# Reading a Nanobody Interface on Ribosomal Protein uL22, Mutation by Mutation

The target is the bacterial large ribosomal subunit protein uL22, shown here as a sequence that may be one domain of it: MESTAHLRFLRMSPRKISTVAELIRGKPVEAALNILKFTKRAAAKPVEKLIKSAVANATDKSKGQVDVDTLYVKTISVDQGPTQRRFMPRAMGRATPIKKKTAHVHVVLAEAKK

The binder is a nanobody, numbered sequentially along the chain shown, and its starting sequence is: QVQLVESGGGLVQAGGSLRLSCAASRRTSSIKTMAWFRQAPGKEREFVAKIIFILEMTTYGDSVKGRFTISRDKGKNTVYLQMDSLKPEDTAVYYCAAGLRSSMRNGEEVFDYWGQGTQVTVSS

The two are predicted to dock like this:
Amino acid sequence: MESTAHLRFLRMSPRKISTVAELIRGKPVEAALNILKFTKRAAAKPVEKLIKSAVANATDKSKGQVDVDTLYVKTISVDQGPTQRRFMPRAMGRATPIKKKTAHVHVVLAEAKK
Amino acid sequence: QVQLVESGGGLVQAGGSLRLSCAASRRTSSIKTMAWFRQAPGKEREFVAKIIFILEMTTYGDSVKGRFTISRDKGKNTVYLQMDSLKPEDTAVYYCAAGLRSSMRNGEEVFDYWGQGTQVTVSS
Repeated sequence: MESTAHLRFLRMSPRKISTVAELIRGKPVEAALNILKFTKRAAAKPVEKLIKSAVANATDKSKGQVDVDTLYVKTISVDQGPTQRRFMPRAMGRATPIKKKTAHVHVVLAEAKK
Repeated sequence: QVQLVESGGGLVQAGGSLRLSCAASRRTSSIKTMAWFRQAPGKEREFVAKIIFILEMTTYGDSVKGRFTISRDKGKNTVYLQMDSLKPEDTAVYYCAAGLRSSMRNGEEVFDYWGQGTQVTVSS
């Protein structure tokens, strides 16, 4: 049994997210959530919410309810999204260009063998 | 070795509110879920509410959804059941339960420890 979740157009560079993703790839879900809870990085919170969303999806797919203890992070991938251009208005009609990177994050949870 | 102590039961009029509490012994930090069940005389024990600590996720039985709220004292193995809009059919012994696994299932079999129960009586 597998479950997926997706986070698209996250306003954060893929590199920053990938650093956090490496900490949890292949780990049991409970361990991954504990790692993310205590990781002092900006990407930890969005990834934590993504994992919790995938657990909820697993619950919806299971016939008799899934046990969180049996789930692990099979796949977590970080793809580059569109780079957004923004301007900060300034006095006297001037504007400063700002580049904002985005990312897409995809997770697959699977049941571990009994 | 985990001891669960319920409190806050009593007599209340229909439409009223009551708050139950359950404290687990501080000699264990391995509890991952806590739940409330209830049993009316002559009936089977019924799931009421559960909280899964790592997910911060709550679930409720259909008969109490929208009227009862389970919550946890942050960082402690103490949970509360806020019971609002009480009805005579809510009359039961309410049991606190605790589990060592983060299970999504609501059956009695997934809980490892049980309290002795506290009586809640709702008069019409």

Every structure and every binding outcome below is computed from models; none has been tested in the laboratory.

## Step 1: Glu56Gln/Asn106Tyr

Where does the Glu56Gln/Asn106Tyr variant land relative to the current lead, which is the starting design?

Result: Below it, by prediction. Glu56, in CDR2, sits only loosely near the target's Lys37 and Lys52, while Asn106, in CDR3, has no steady contact. The variant's modelled pose is too uncertain to read new contacts from. Losing a negative charge near two lysines may contribute, but the mutations come together and neither can be blamed alone. The starting design stays in the lead.

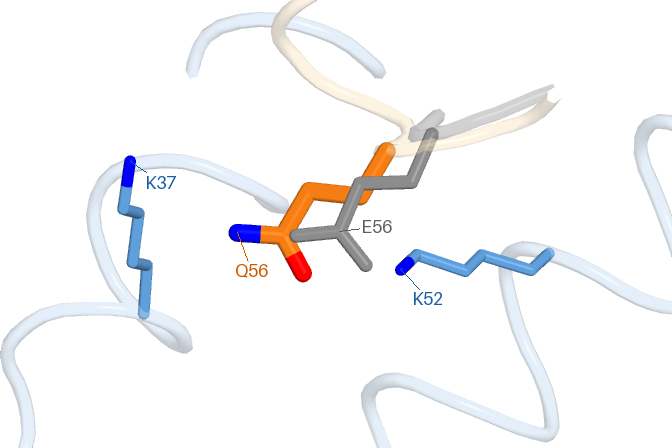
Close-up of Glu56Gln near the target's Lys37 and Lys52, with the old side chain in gray, the new one in orange and the target's residues in blue. The close-ups each come from a single predicted structure, whose polar contacts are dashed; a bond that most other predictions lack is treated as absent in the text.

## Step 2: Ser102Ile/Met104Ala

True or false: the Ser102Ile/Met104Ala variant binds the target less tightly than the current lead does.

Result: False; it is predicted to bind more tightly, and both mutations carry forward. In CDR3, Ser102 touches the target's Val68 and makes backbone hydrogen bonds to Val68 and Asp69. Ile102 keeps those partners, adds contact with Glu30 and extends the backbone pairing to Asp69. Met104 touches Thr59, Val66 and Val68; Ala104 gives up Thr59 and Val68 but meets Gly64 and pairs backbone to backbone with Val66. The binder's Arg105 also gains backbone pairing with Gly64. Perhaps a smaller residue 104 lets the loop sit closer, though this step cannot divide the credit.

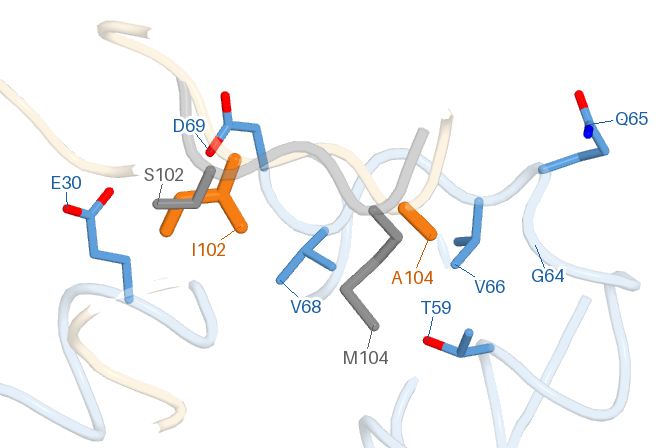
Close-up of Ser102Ile/Met104Ala with the target's Glu30, Thr59, Gly64, Gln65, Val66, Val68 and Asp69.

## Step 3: Ala104Glu

I'm curious, and would appreciate your insight: does Ala104Glu leave the target bound more firmly than the current lead does?

Result: No, the prediction is far less firm binding. Ala104 lies against the target's Gly64 and Val66 and pairs with Val66 through its backbone. With Glu104, the model settles on no trustworthy pose, so the fate of those contacts is unknown. A likely reason is that a larger, charged side chain is poorly suited to a spot that holds a small one. Ala104 stays.

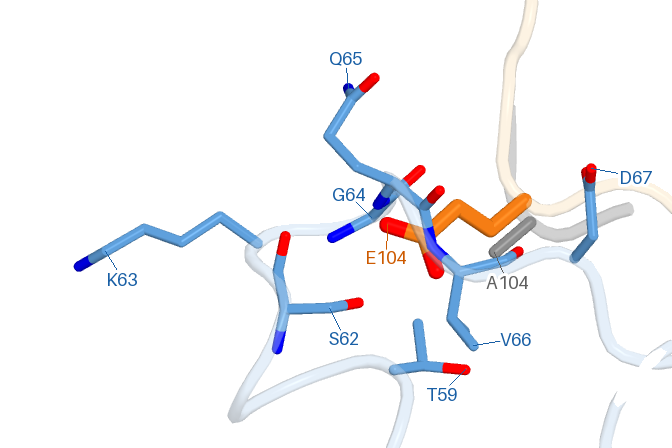
Close-up of Ala104Glu, laid onto the earlier design's pose, with the target's Thr59, Ser62, Lys63, Gly64, Gln65, Val66 and Asp67.

## Step 4: Glu56Ser/Ala104Leu

Is Glu56Ser/Ala104Leu likely to be harmful to binding?

Result: Yes, likely very harmful, according to the prediction. Residue 56 remains only loosely near the target's Lys52, now without its charge. Leu104 reaches Thr59 and Val68, but the contacts with Gly64 and Val66 go, including the backbone pairing with Val66. The binder's Arg105 loses its pairing with Gly64 and its contact with Gln65. The bulk of leucine may be what disturbs the loop, although Glu56Ser could share the blame. The lead is unchanged.

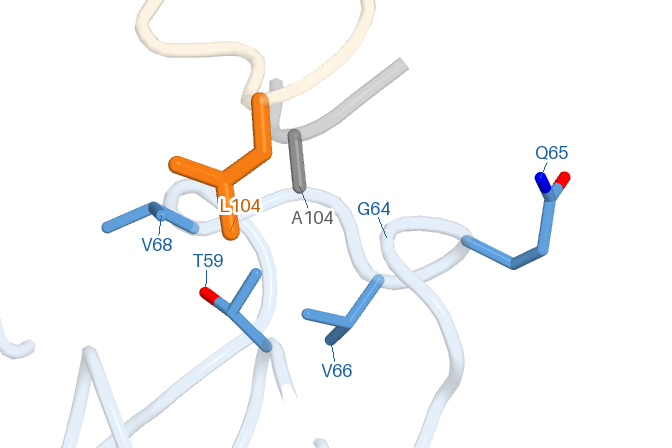
Close-up of Ala104Leu with the target's Thr59, Gly64, Gln65, Val66 and Val68.

## Step 5: Leu100Thr/Ile102Ser

Where does the Leu100Thr/Ile102Ser variant land relative to the current lead?

Result: Below it, by prediction. Residue 100, in CDR3, has no steady target contact before or after. Ser102 keeps the backbone bonds to the target's Val68 and Asp69 and still touches Val68, but loses Glu30. Leu55 of the binder gains contact with Val68, evidently without making up the difference. Serine's smaller, more polar side chain offers less to bury, a plausible reason, but Leu100Thr cannot be ruled out as a contributor. Ile102 stays.

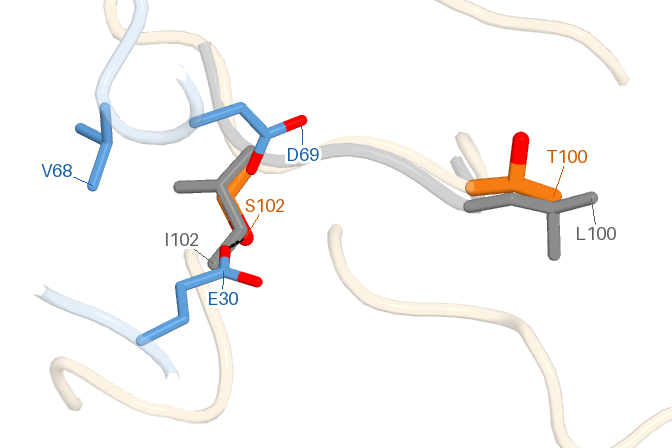
Close-up of Leu100Thr/Ile102Ser with the target's Glu30, Val68 and Asp69.

## Step 6: Ile54Leu

True or false: the Ile54Leu variant binds the target less tightly than the current lead does.

Result: False; predicted binding is roughly equal. Ile54, in CDR2, rests against the target's Leu33 and Asn34. Leu54 keeps both and adds Glu30, while the binder's Ser103 gains contact with Asp67. The two side chains are equally large and greasy, which probably explains why so little changes. With no clear gain, the lead keeps Ile54.

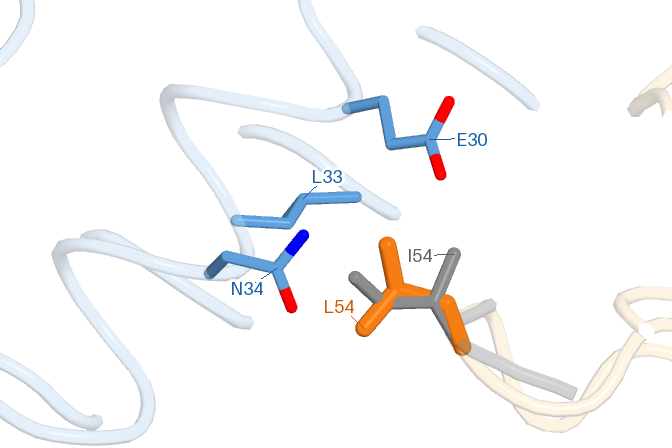
Close-up of Ile54Leu with the target's Glu30, Leu33 and Asn34.

## Step 7: Ile102Arg

I'd welcome your insight here: does Ile102Arg leave the target bound more firmly than the current lead does?

Result: No, far less firmly, the model predicts. Ile102 touches the target's Glu30 and Val68 and pairs through its backbone with Val68 and Asp69. A positive charge beside Glu30 and Asp69 sounds attractive, yet no reliable pose emerges for Arg102. Arginine is long and charged, so it probably cannot replace a compact, greasy side chain here. Ile102 stays.

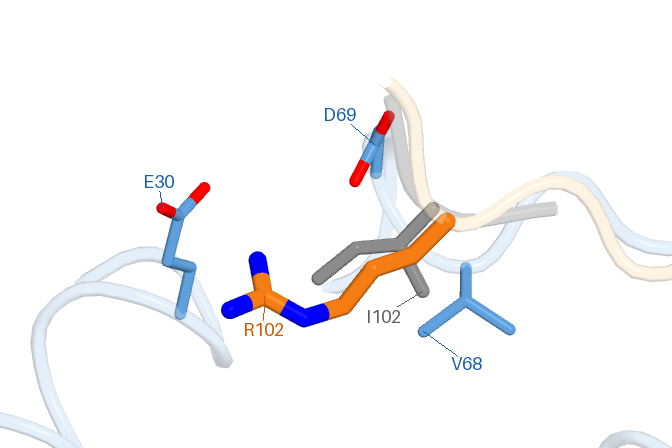
Close-up of Ile102Arg with the target's Glu30, Val68 and Asp69.

## Step 8: Ser103Thr

Is Ser103Thr likely to be harmful to binding?

Result: No, likely beneficial by prediction, and the mutation carries forward. Ser103, in CDR3, hydrogen-bonds to the target's Asp67. Thr103 keeps that bond, adds one from its side chain to the backbone of Val66, and rests against Asp67. Elsewhere, Ile54 gains Glu30 and Ile102 gains contact with Asp69, while Lys32 loses its contact with Glu30. Threonine keeps serine's hydroxyl and adds a methyl group, which may account for the extra contact.

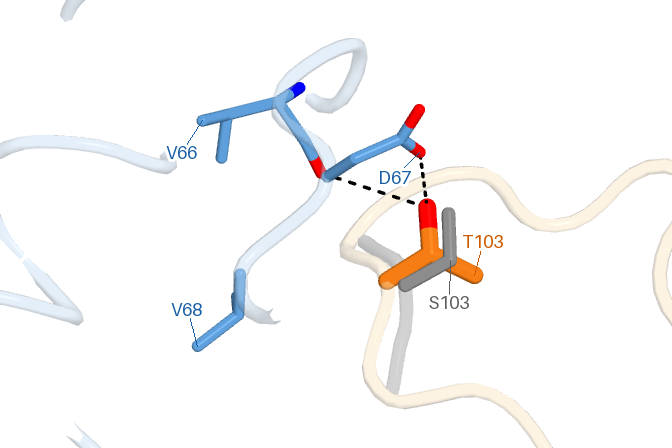
Close-up of Ser103Thr with the target's Val66, Asp67 and Val68.

## Step 9: Glu109Ser/Val110Glu

Where does the Glu109Ser/Val110Glu variant land relative to the current lead, which now carries Thr103?

Result: Below it, by prediction. Neither CDR3 position has a steady target contact before or after. Changes elsewhere are mixed: Ile54 loses Glu30, Ile102 loses its side-chain contact with Asp69, and Thr103 loses its bond to Asp67. Meanwhile Lys32 regains Glu30, Arg101 forms a salt bridge with Asp69, and Arg105 bonds to the backbone of Gln65. These shifts do not clearly explain the drop, and the two mutations are not separated. The lead stands.

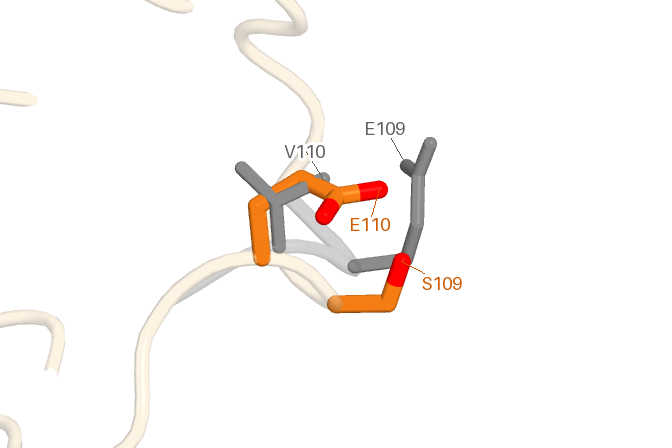
Close-up of Glu109Ser/Val110Glu, with no target residue close enough to be drawn.

## Step 10: Asn106Leu

True or false: the Asn106Leu variant binds the target less tightly than the current lead does.

Result: False; predicted binding is roughly equal. Residue 106 has no steady contact with the target as asparagine or as leucine. The binder's Arg105 gains hydrogen bonds to the side chain and backbone of the target's Gln65, but the prediction shows no clear benefit. A side chain that touches nothing probably has little direct influence. The lead keeps Asn106.

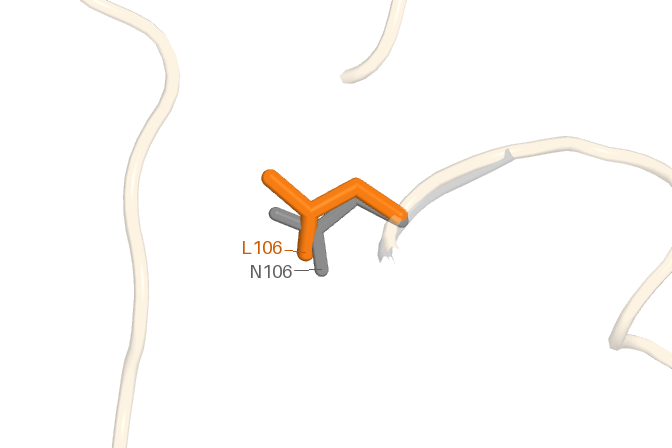
Close-up of Asn106Leu, with no target residue close enough to be drawn.

## Step 11: Leu55Gln

What is your sense of it: does Leu55Gln leave the target bound more firmly than the current lead does?

Result: No, far less firmly by prediction. Leu55, in CDR2, rests against the target's Val55, one greasy side chain on another. Gln55 is similar in size but polar, and the model finds no dependable pose for it. The lost hydrophobic match is the likely reason. Leu55 stays.

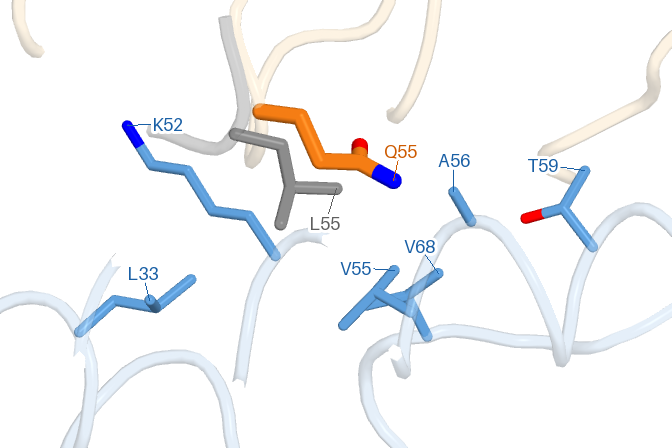
Close-up of Leu55Gln with the target's Leu33, Lys52, Val55, Ala56, Thr59 and Val68.

## Step 12: Ser30Leu

Is Ser30Leu likely to be harmful to binding?

Result: No, likely neutral, the model predicts. Residue 30, in CDR1, has no steady target contact with either side chain. The binder's Ile54 loses its contact with the target's Glu30, with no clear effect on the outcome. Added greasiness probably brings little where it meets no partner. The lead keeps Ser30.

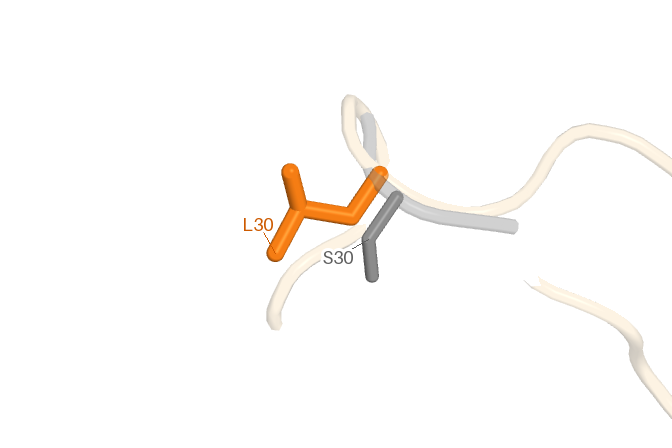
Close-up of Ser30Leu, with no target residue close enough to be drawn.

## Step 13: Leu55Asp

Where does the Leu55Asp variant land relative to the current lead?

Result: Far below it, by prediction. Leu55 again starts against the target's Val55, and Asp55 yields no pose worth trusting. A negative charge is a poor partner for valine, the probable reason here. Leu55 stays.

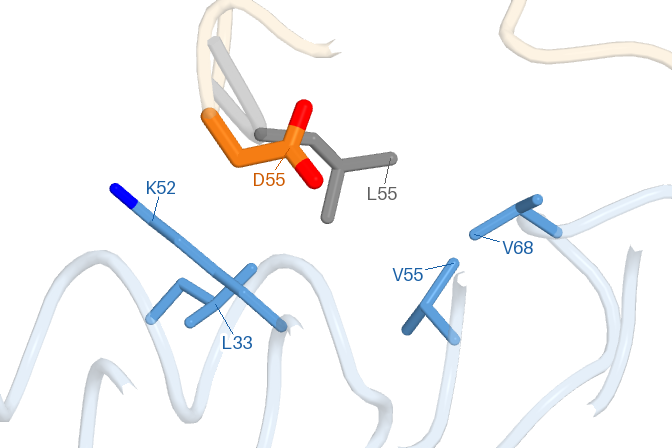
Close-up of Leu55Asp, laid onto the earlier design's pose, with the target's Leu33, Lys52, Val55 and Val68.

## Step 14: Ile102Tyr

True or false: the Ile102Tyr variant binds the target less tightly than the current lead does.

Result: True; it is predicted to bind far less tightly. Ile102 now touches the target's Glu30, Val68 and Asp69, besides its backbone bonds to the last two. The pose with Tyr102 is too uncertain to show what survives. Tyrosine's larger aromatic side chain may simply not fit. Ile102 stays.

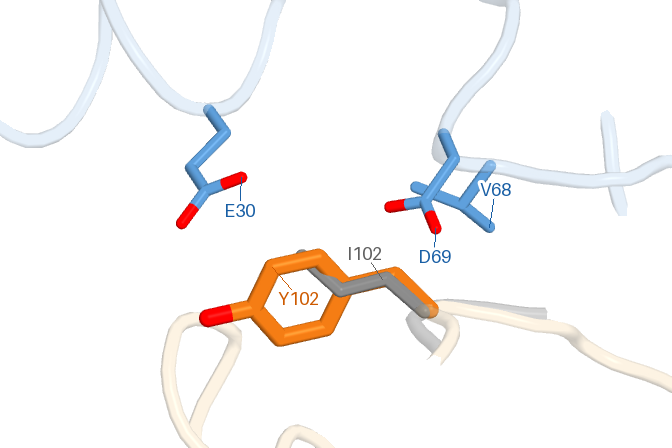
Close-up of Ile102Tyr with the target's Glu30, Val68 and Asp69.

## Step 15: Ala104Val

Your insight would be welcome again: does Ala104Val leave the target bound more firmly than the current lead does?

Result: No, far less firmly by prediction. Val104 still touches the target's Thr59, Gly64 and Val66, as Ala104 does, but the backbone pairing with Val66 disappears. Thr103 loses its hydrogen bonds to Asp67 and the backbone of Val66, and Ile54 loses Glu30. Even valine's modest extra bulk may be enough to disturb this loop. Ala104 stays.

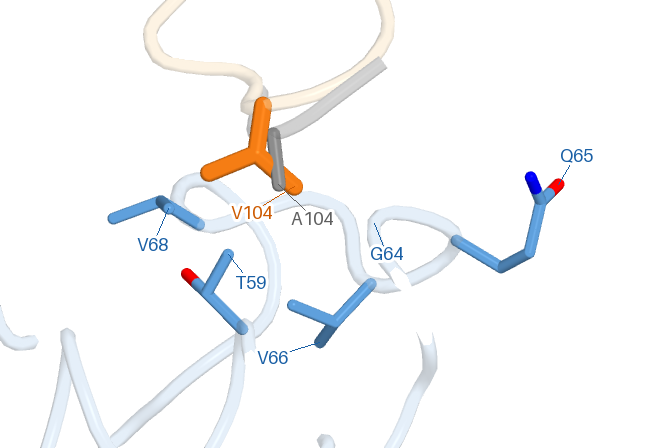
Close-up of Ala104Val with the target's Thr59, Gly64, Gln65, Val66 and Val68.

## Step 16: Ile54Ser

Is Ile54Ser likely to be harmful to binding?

Result: Yes, likely very harmful by prediction. Ile54 rests against the target's Glu30 and Leu33. Ser54 is small and polar, and no reliable pose shows what it does instead. It probably offers too little greasy surface to Leu33. Ile54 stays.

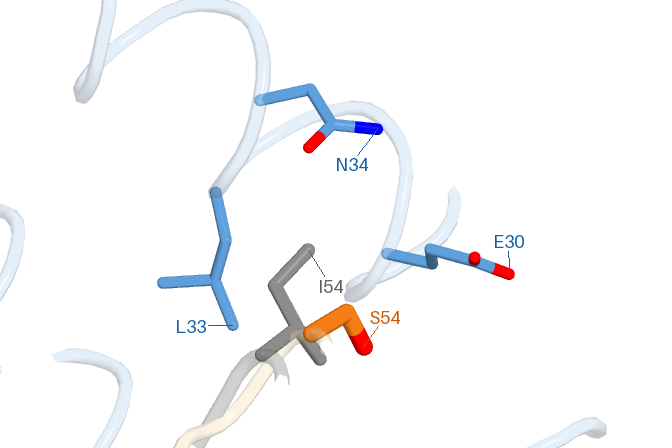
Close-up of Ile54Ser with the target's Glu30, Leu33 and Asn34.

## Step 17: Ile102Phe

Where does the Ile102Phe variant land relative to the current lead?

Result: Far below it, by prediction. Phe102 still touches the target's Glu30 and Val68 and pairs with the backbone of Asp69, but the pairing with Val68 and the side-chain contact with Asp69 are lost. Elsewhere, Ile54 loses Glu30, Glu56 loses a salt bridge with Lys52, and Thr103 loses its bond to the backbone of Val66. Phenylalanine is greasy too, so its larger ring is the likelier problem. Ile102 stays.

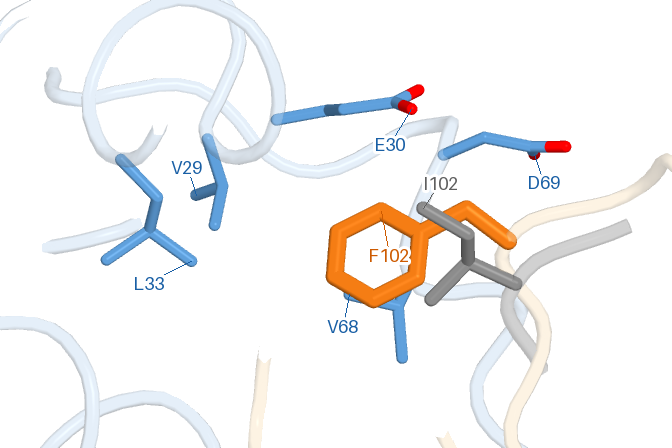
Close-up of Ile102Phe with the target's Val29, Glu30, Leu33, Val68 and Asp69.

## The final design

The best design overall is the start plus Ser102Ile/Ser103Thr/Met104Ala. It is predicted to bind far better than the start, and its modelled interface is held with moderate confidence. Its sequence is: QVQLVESGGGLVQAGGSLRLSCAASRRTSSIKTMAWFRQAPGKEREFVAKIIFILEMTTYGDSVKGRFTISRDKGKNTVYLQMDSLKPEDTAVYYCAAGLRITARNGEEVFDYWGQGTQVTVSS

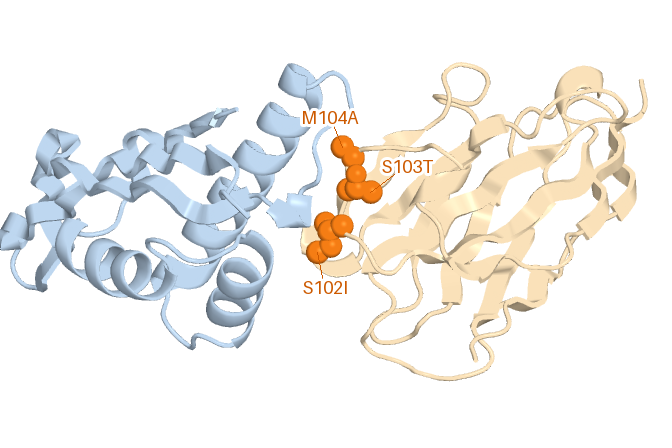
The whole final complex, with the target in pale blue, the binder in pale orange and the side chains that differ from the start as orange spheres.

## What this target wants from a binder

The predictions favor a greasy CDR2 tip. Position 54 accepts isoleucine or leucine against the target's Leu33 but not serine, and position 55 favors leucine against Val55 over glutamine or aspartate.

In CDR3, the predictions favor backbone pairing with the target's stretch from Gly64 to Asp69. Position 102 favors isoleucine: arginine, tyrosine and phenylalanine all fare far worse, and serine fares worse alongside a second mutation. Position 103 favors threonine over serine. Position 104 favors alanine; valine and glutamate fail alone and leucine fails in a pair, so added bulk looks risky there. Alanine's advantage over the original methionine is less certain, because that change arrives together with Ile102.

Charge has a place around this core. In the final model, Lys32 pairs with Glu30, Arg101 and Arg105 with Asp67, and Glu56 with Lys52. Keeping these is sensible but less well supported: the first three are never mutated, and Glu56 changes only alongside other residues. Positions 30 and 106 offer little when made greasy. Positions 109 and 110 touch nothing, yet changing them together is predicted to hurt, so a lack of contact does not guarantee freedom to mutate.